# Reshaping a nanobody interface with an HPt domain

The target was an HPt domain-containing protein from Pseudoalteromonadaceae, possibly a single domain of it: MIDNTVFSQLEQDVGPELAKKLLQVYVTESKKVIDNLIDPTKQQEIEINAHSLKSSSLSYGALELGKLCGQIEVKANERQFDSQLSNLISQAEHQSITTFKHAERLINGS

The starting nanobody (VHH), and first lead, was: QWQLVESGGGLVQAGGSLRLSCTASGFTVSKTDVGWYRQTAGNEREWVAWILSSGKTLYADSVKGRFTISRDNAKNTVYLQMNSLKPEDTAVYYCAALIPNKPRPRLEAYWGQGTPVTVSS

A model of the two together, with the target as the first chain:
């Protein structure tokens, strides 16, 4: 879910047209990062992808997705590629579906 | 303490070109989303062009194909190359940056003082 306080402040700061364009870029790029996180051939990239998605998610108010990505980043940094990491990645993918759907409503429905 | 300083504005004939510069201090432009707004007398500021930290660029429809935003990370500077200028491009041009507010999870916008551009017919 996109936090209303964070997104409303962005709209006030840059105007609603640019805010929607920036949020659309966030959604498009973040879907690619999620695809990389769930790809079993890209285990070596998990830490970098999790860090990137954490940072962008916090900036756009995707706070729950950002928190999950922070946990994934820590486990990958510690090289703990275990079932707990796989579970966190699955949770991030599921959370991302809800978050990106909300973001697309903000982009299209306002 | 951050600062954005615009330069390169002036008077130019329609059809001409100008390059605006925005030099940042206090933060790194390659790690921020930076762009340009413009304001005509009696109107609200409108966004013009934006370059994201990733390097992706966005343009307002009114300037697509005529304006190009770029950056020089070594000089901590963002440029707006304005070609095929029209009298309706006459405005004060402002540089702006979206800087993450730590510890709060949001972006904050910061503006420069502006550089005037006049396009004569």
């Amino acid at each position: 879910m996109i936090d209303n306080t964070v997104f409303s402040q962005l709209e006030q700061d840059v105007g609603p047209e640019l805010a929607k364009k920036l949020l659309q870029v966030y959604v498009t790029e973040s879907k690619k990062v999620i695809d990389n996180l769930i790809d079993p051939t890209k285990q070596q990239e998990i830490e970098i992808n999790a860090h990137s998605l954490k940072s962008s998610s916090l900036s756009y108010g995707a706070l729950e997705l950002g928190k999950l990505c922070g946990q994934i980043e820590v486990k990958a940094n510690e090289r703990q590629f275990d079932s707990q990491l796989s579970n966190l990645i699955s949770q991030a993918e599921h959370q991302s579906i809800t978050t990106f759907k909300h973001a697309e409503r903000l982009i299209n429905g306002s | 303490q951050w600062q954005l300083v615009e330069s390169g504005g002036g008077l130019v004939q329609a059809g001409g070109s100008l390059r605006l510069s925005c030099t940042a201090s206090g933060f790194t432009v390659s790690k921020t989303d930076v762009g340009w707004y413009r304001q005509t007398a009696g109107n609200e500021r409108e966004w013009v062009a934006w370059i994201l930290s990733s390097g992706k660029t966005l343009y307002a429809d009114s300037v697509k194909g005529r304006f190009t935003i770029s950056r020089d990370n070594a000089k901590n500077t963002v440029y707006l190359q304005m070609n095929s200028l029209k009298p309706e491009d006459t405005a004060v041009y402002y540089c702006a940056a979206l800087i993450p507010n730590k510890p709060r999870p949001r972006l904050e916008a910061y503006w420069g003082q502006g550089t005037p551009v006049t396009v004569s017919s």

All structures and binding effects described here were computed, not measured. Residues are numbered sequentially along each chain, without an antibody numbering scheme.

The site lay on the target's helices. From the nanobody framework, Y37 hydrogen-bonded to the backbone of target V14, while W47 hydrogen-bonded to target E17 and rested against L18 and K21. CDR2 met target L18 and V25, and CDR3 reached target Q9, D13, V14 and L58 through Y60.

## CDR1 and the CDR3 loop

The D33→I variant was predicted to be detrimental. In CDR1, D33 had only grazed target Y60, and isoleucine made similarly faint contact with L22 and Y60. The added hydrophobic surface found no firm packing, though the contacts did not explain the loss.

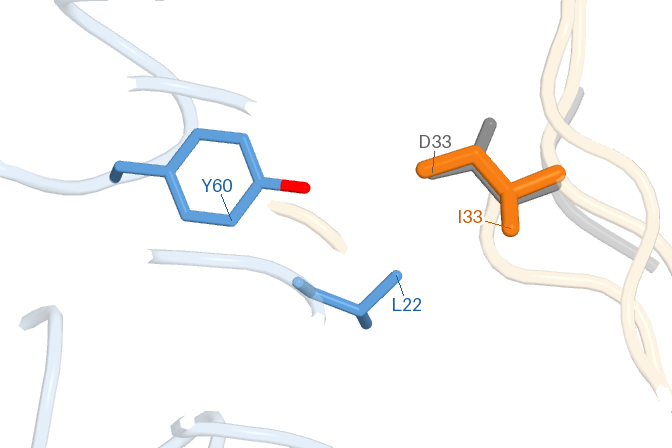
D33→I beside target L22 and Y60, with the old side chain in gray, the new one in orange and target residues in blue. The close-ups each come from a single predicted structure, whose polar contacts are dashed; the discussion ignores those that don't recur across predictions.

Taken on its own, R106→S appeared to disfavor binding in the model. This CDR3 arginine had rested against target Q9, whereas serine found no lasting partner, and the nanobody shifted on the site.

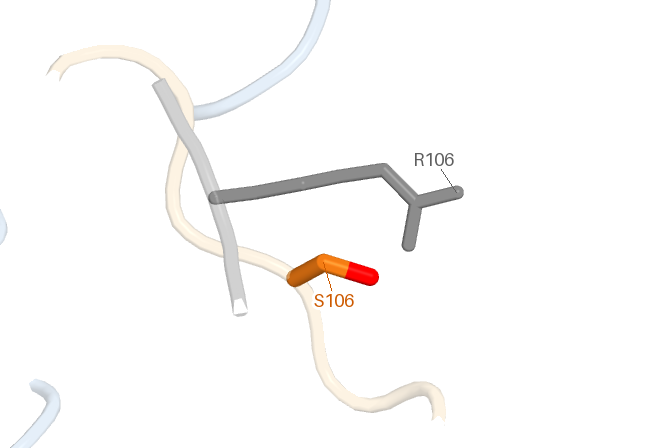
R106→S, with the old binder overlaid on the new pose and no target residue near enough to draw.

For E108→D, the computed verdict was a loss. The shorter side chain kept its charge but gave up a marginal contact with target D13, and the pose moved. So faint a contact offered little explanation.

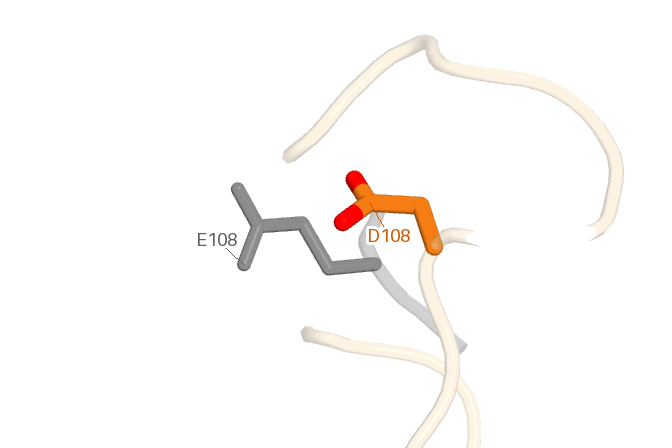
E108→D, with the old binder overlaid on the new pose and no target residue within drawing range.

Placed in the current lead, R106→W seemed inconsequential for predicted binding. In a shifted pose, tryptophan traded target Q9 for L10, V14, L22, S59 and Y60, while binder R104 gained target S59. Broader contact brought no net advantage, and the substitution was not kept.

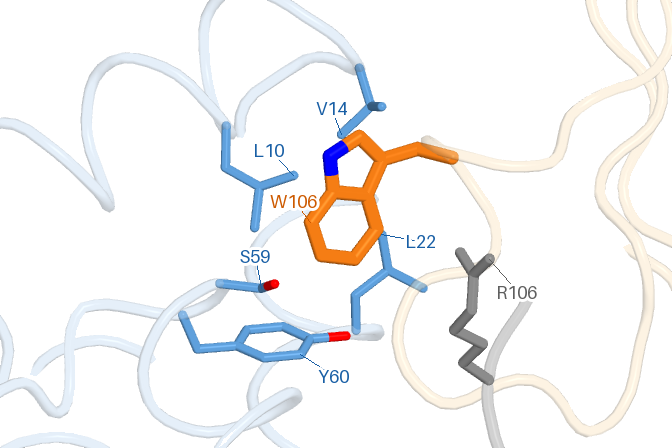
R106→W among target L10, V14, L22, S59 and Y60, with the old binder overlaid on the new pose.

Modelled binding under P105→D was preserved. Proline had packed against target L58, which aspartate only brushed as the pose moved. That packing appeared dispensable, but the current lead stayed unchanged.

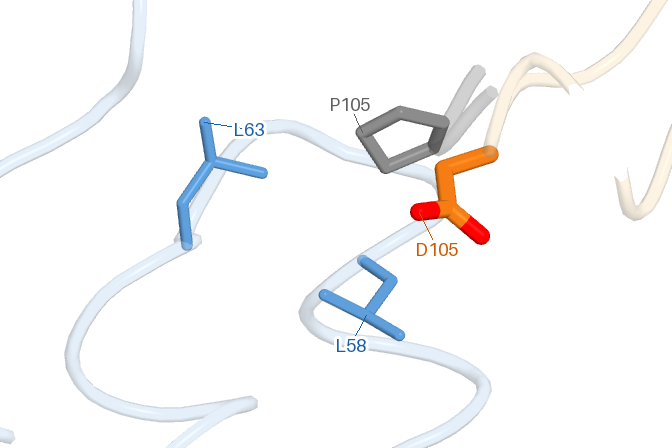
P105→D beside target L58 and L63.

## CDR2 and the helix bearing target L18

After W50→K, the nanobody was expected to hold the target far more loosely than the current lead did. Tryptophan had covered target L18, and the lysine variant could not be placed reliably. A flexible, charged chain was probably a poor substitute for a broad ring against leucine.

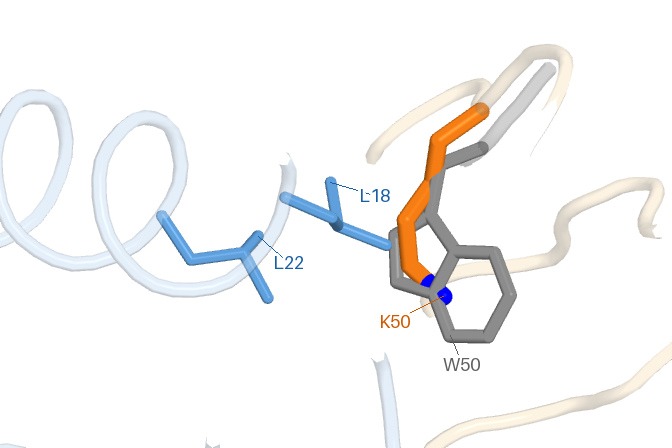
W50→K beside target L18 and L22.

The binder's L58→Y variant was predicted to be strongly detrimental. Leucine had lightly touched target L18, K21, L22 and V25, and tyrosine left the binding pose uncertain. The space among those residues may have been too tight for a larger, rigid ring.

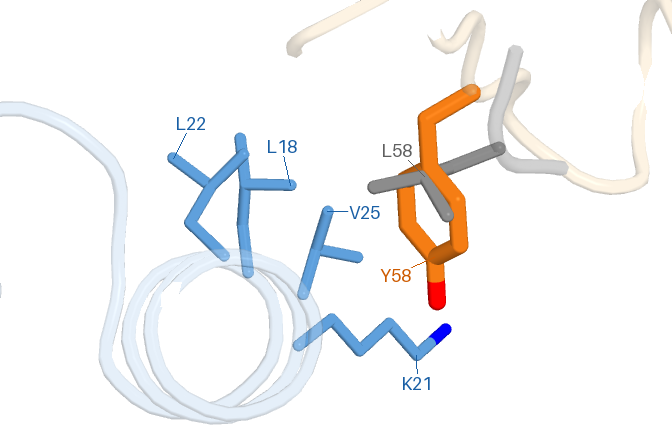
Binder L58→Y among target L18, K21, L22 and V25.

## CDR3 around target D13 and V14

By itself, A109→E appeared to weaken computed binding. Alanine had sat against target D13, and no dependable pose emerged with glutamate. Repulsion between neighboring carboxylates was a plausible cause.

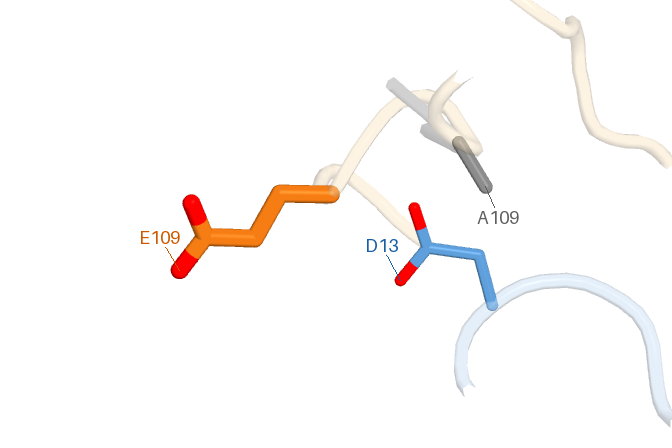
A109→E beside target D13, with the variant overlaid on the earlier pose.

R106→Q came out as a predicted loss. Contact with target Q9 gave way to glancing contacts with L10 and S59. Binder R104 settled against target S59 in the shifted pose, apparently without compensating.

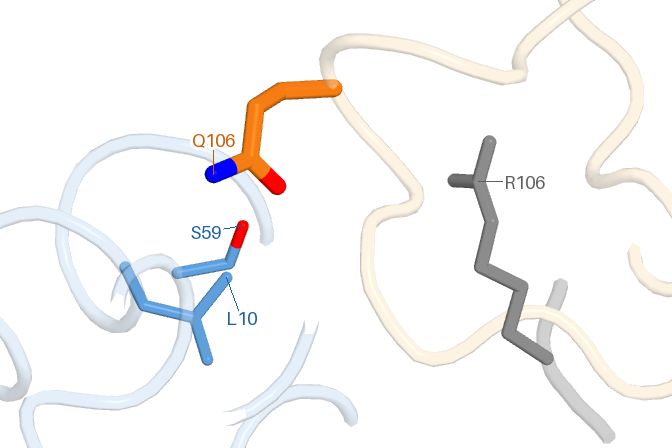
R106→Q beside target L10 and S59, with the old binder overlaid on the new pose.

In the current lead, L98→Y seemed highly unfavorable to modelled binding. Leucine had made a nonpolar contact with target V14, whereas the variant had no trustworthy placement. Tyrosine may have crowded this patch or buried its hydroxyl without a partner.

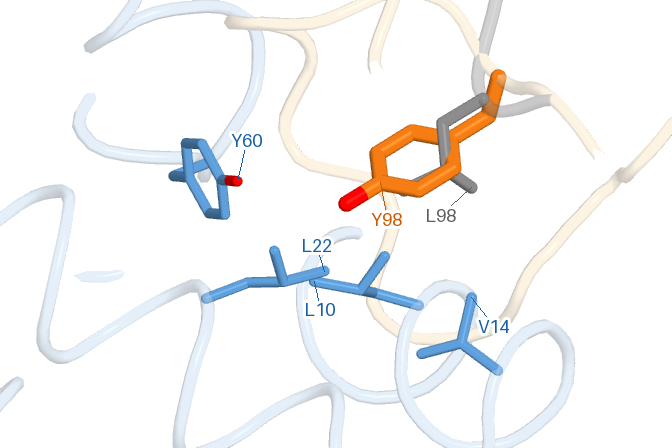
L98→Y among target L10, V14, L22 and Y60, with the variant overlaid on the earlier pose.

Predicted binding under R106→L was essentially unchanged. Leucine exchanged target Q9 for D13 and V14 as the pose moved, while binder P103 met target S56 and binder P105 met target L22. As with tryptophan, the rearrangement looked like an even trade, and it was not retained.

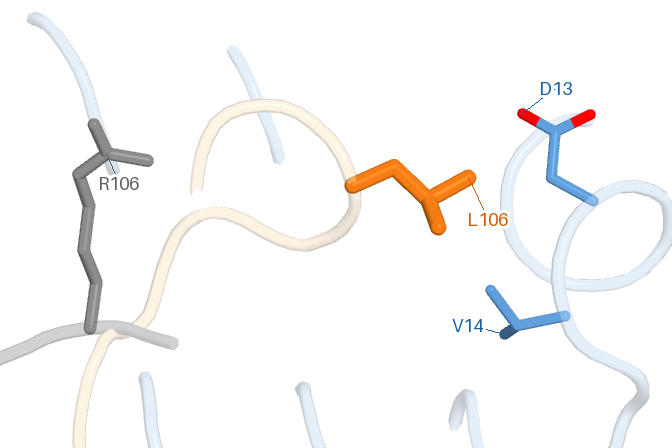
R106→L beside target D13 and V14, with the old binder overlaid on the new pose.

After A109→L, the nanobody was expected to grip the target more tightly than the current lead did. Leucine kept alanine's contact with target D13 and also reached V14, while binder L52 gained packing against target L22. The longer nonpolar chain probably helped by covering more hydrophobic surface. This variant became the current lead.

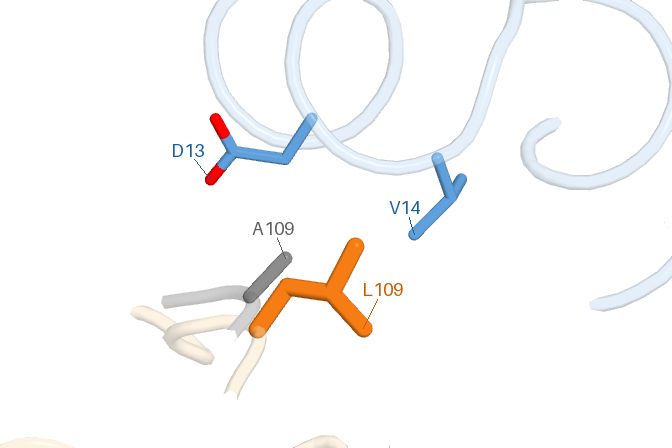
A109→L beside target D13 and V14.

## The three CDRs across the helical face

The R106→S variant, now alongside L109, was predicted to be strongly detrimental. Serine again lost target Q9 without finding a stable replacement. As the pose shifted, binder L52, P105 and L107 lost their packing against target L22, L58 and S59, respectively, which may explain the size of the drop.

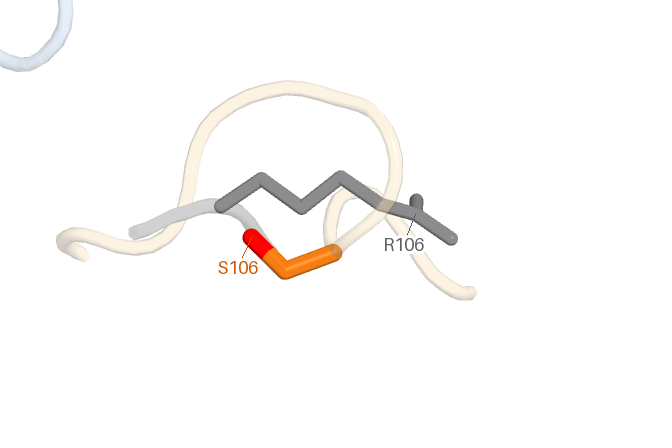
R106→S in the L109 background, with the old binder overlaid on the new pose and no target residue near enough to draw.

Taken alone, W50→R appeared to disfavor computed binding severely. Where tryptophan had rested on target L18, arginine yielded no reliable pose. Together with the lysine result, this suggested that the nonpolar patch tolerated positive charge poorly.

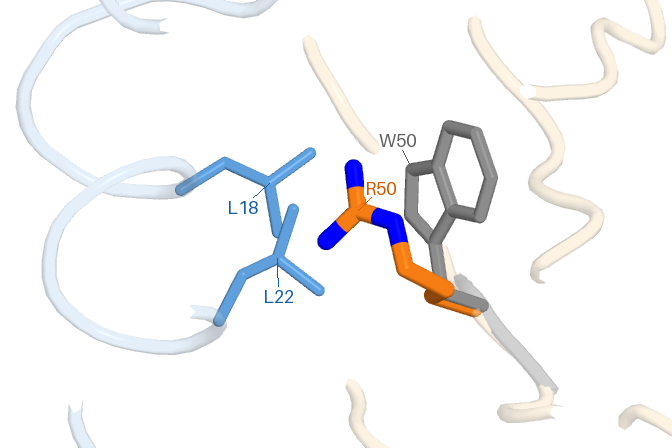
W50→R beside target L18 and L22, with the variant overlaid on the earlier pose.

For L109→K, the predicted verdict was a loss. Lysine still lay against target D13 but gave up V14, and binder L107 lost its packing on target Y60. An opposite charge near D13 was apparently worth less than leucine's hydrophobic fit.

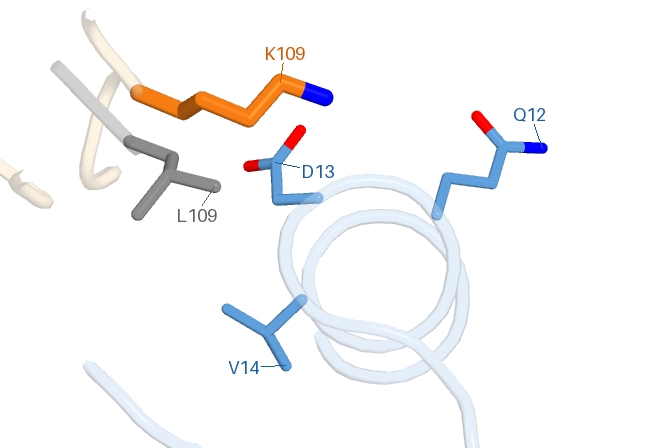
L109→K beside target Q12, D13 and V14.

Placed in the current lead, R106→L seemed unfavorable to modelled binding. The nanobody adopted a different pose, in which leucine lacked arginine's contact with target Q9 and merely skimmed S59 and Y60. The same substitution had been neutral alongside A109, so its effect seemed to depend on the rest of the loop.

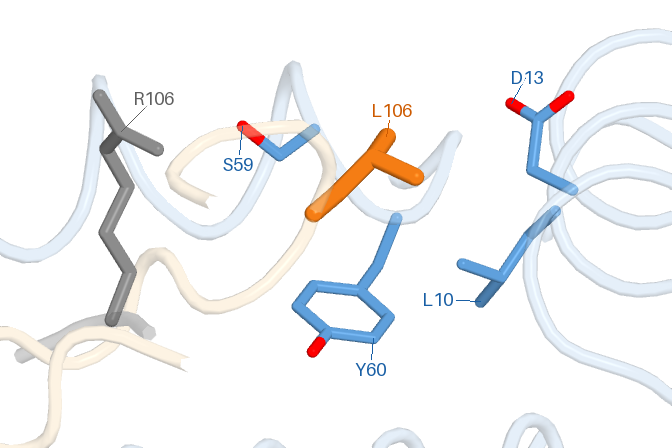
R106→L near target L10, D13, S59 and Y60, with the old binder overlaid on the new pose.

Computed binding under D33→M was impaired. Like aspartate in this lead, methionine only grazed target L22 and Y60. Binder Y37 and L58 gained packing on target V14 and V25, respectively, but binder L52 and L107 lost theirs on target L22 and Y60. As with isoleucine, a nonpolar replacement found no firm contact of its own.

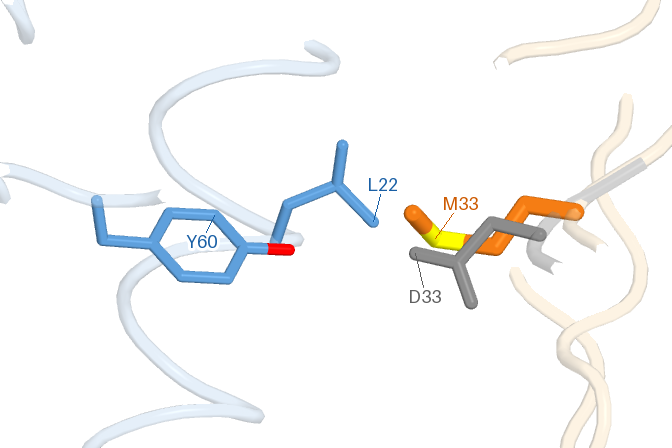
D33→M beside target L22 and Y60.

After R106→G, the nanobody was predicted to hold the target far more tightly than the current lead did. Packing against target Q9 disappeared, as did that of binder P105 on target L58, but G106 formed a backbone-to-backbone hydrogen bond with that same L58. Glycine permits close approaches and backbone angles that other residues resist, which may explain why serine, glutamine, leucine and tryptophan had not made this bond. The substitution was kept.

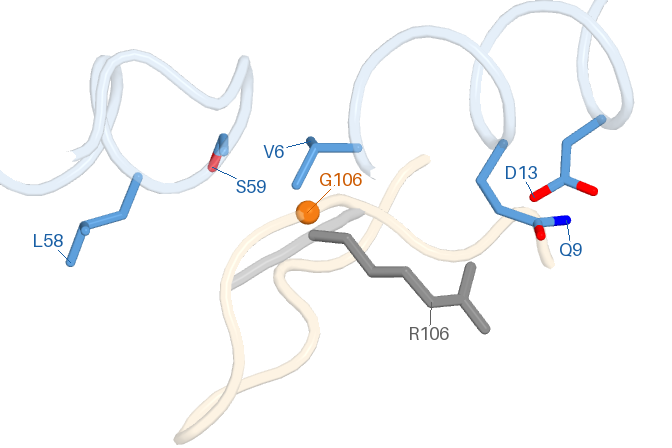
R106→G near target V6, Q9, D13, L58 and S59.

## The whole interface

The best design overall carried R106→G + A109→L and was predicted to bind far better than the starting nanobody: QWQLVESGGGLVQAGGSLRLSCTASGFTVSKTDVGWYRQTAGNEREWVAWILSSGKTLYADSVKGRFTISRDNAKNTVYLQMNSLKPEDTAVYYCAALIPNKPRPGLELYWGQGTPVTVSS

Its interface was modelled with confidence. Binder S54 hydrogen-bonded to target E29, and binder P105 rested on target L63. Binder D61 lay close to the like-charged target E17, a possible liability that no variant tested.

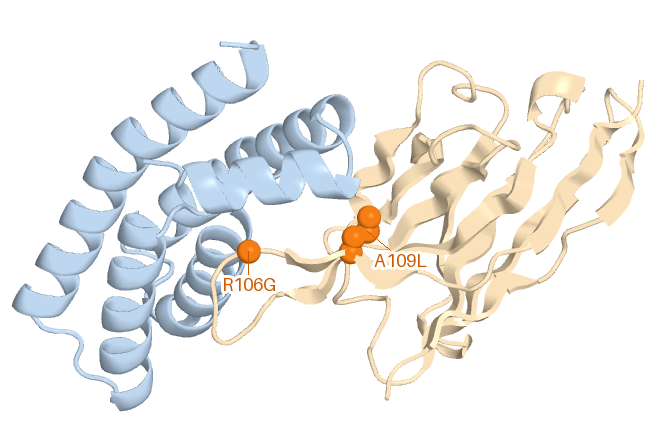
The final complex, with the target in pale blue, the binder in pale orange and side chains that differ from the start as orange spheres.

Against this target, the predictions favored well-fitted nonpolar side chains over V14, L18, L22 and V25. On the binder, that meant tryptophan at 50 and leucine at 58, 98 and 109. They also favored glycine at 106, tested only alongside L109, where the loop bonded to the backbone of target L58. Binder Y37 and W47 supplied hydrogen bonds, and L52, K56 and L107 supplied packing, although none of these was varied.

The predictions argued against positive charge at binder position 50, tyrosine at 58 or 98, and either charge at 109. They also disfavored serine or glutamine at 106, nonpolar replacements for D33, and shortening E108. Large hydrophobic residues at 106 were neutral at best, even when they touched more of the target.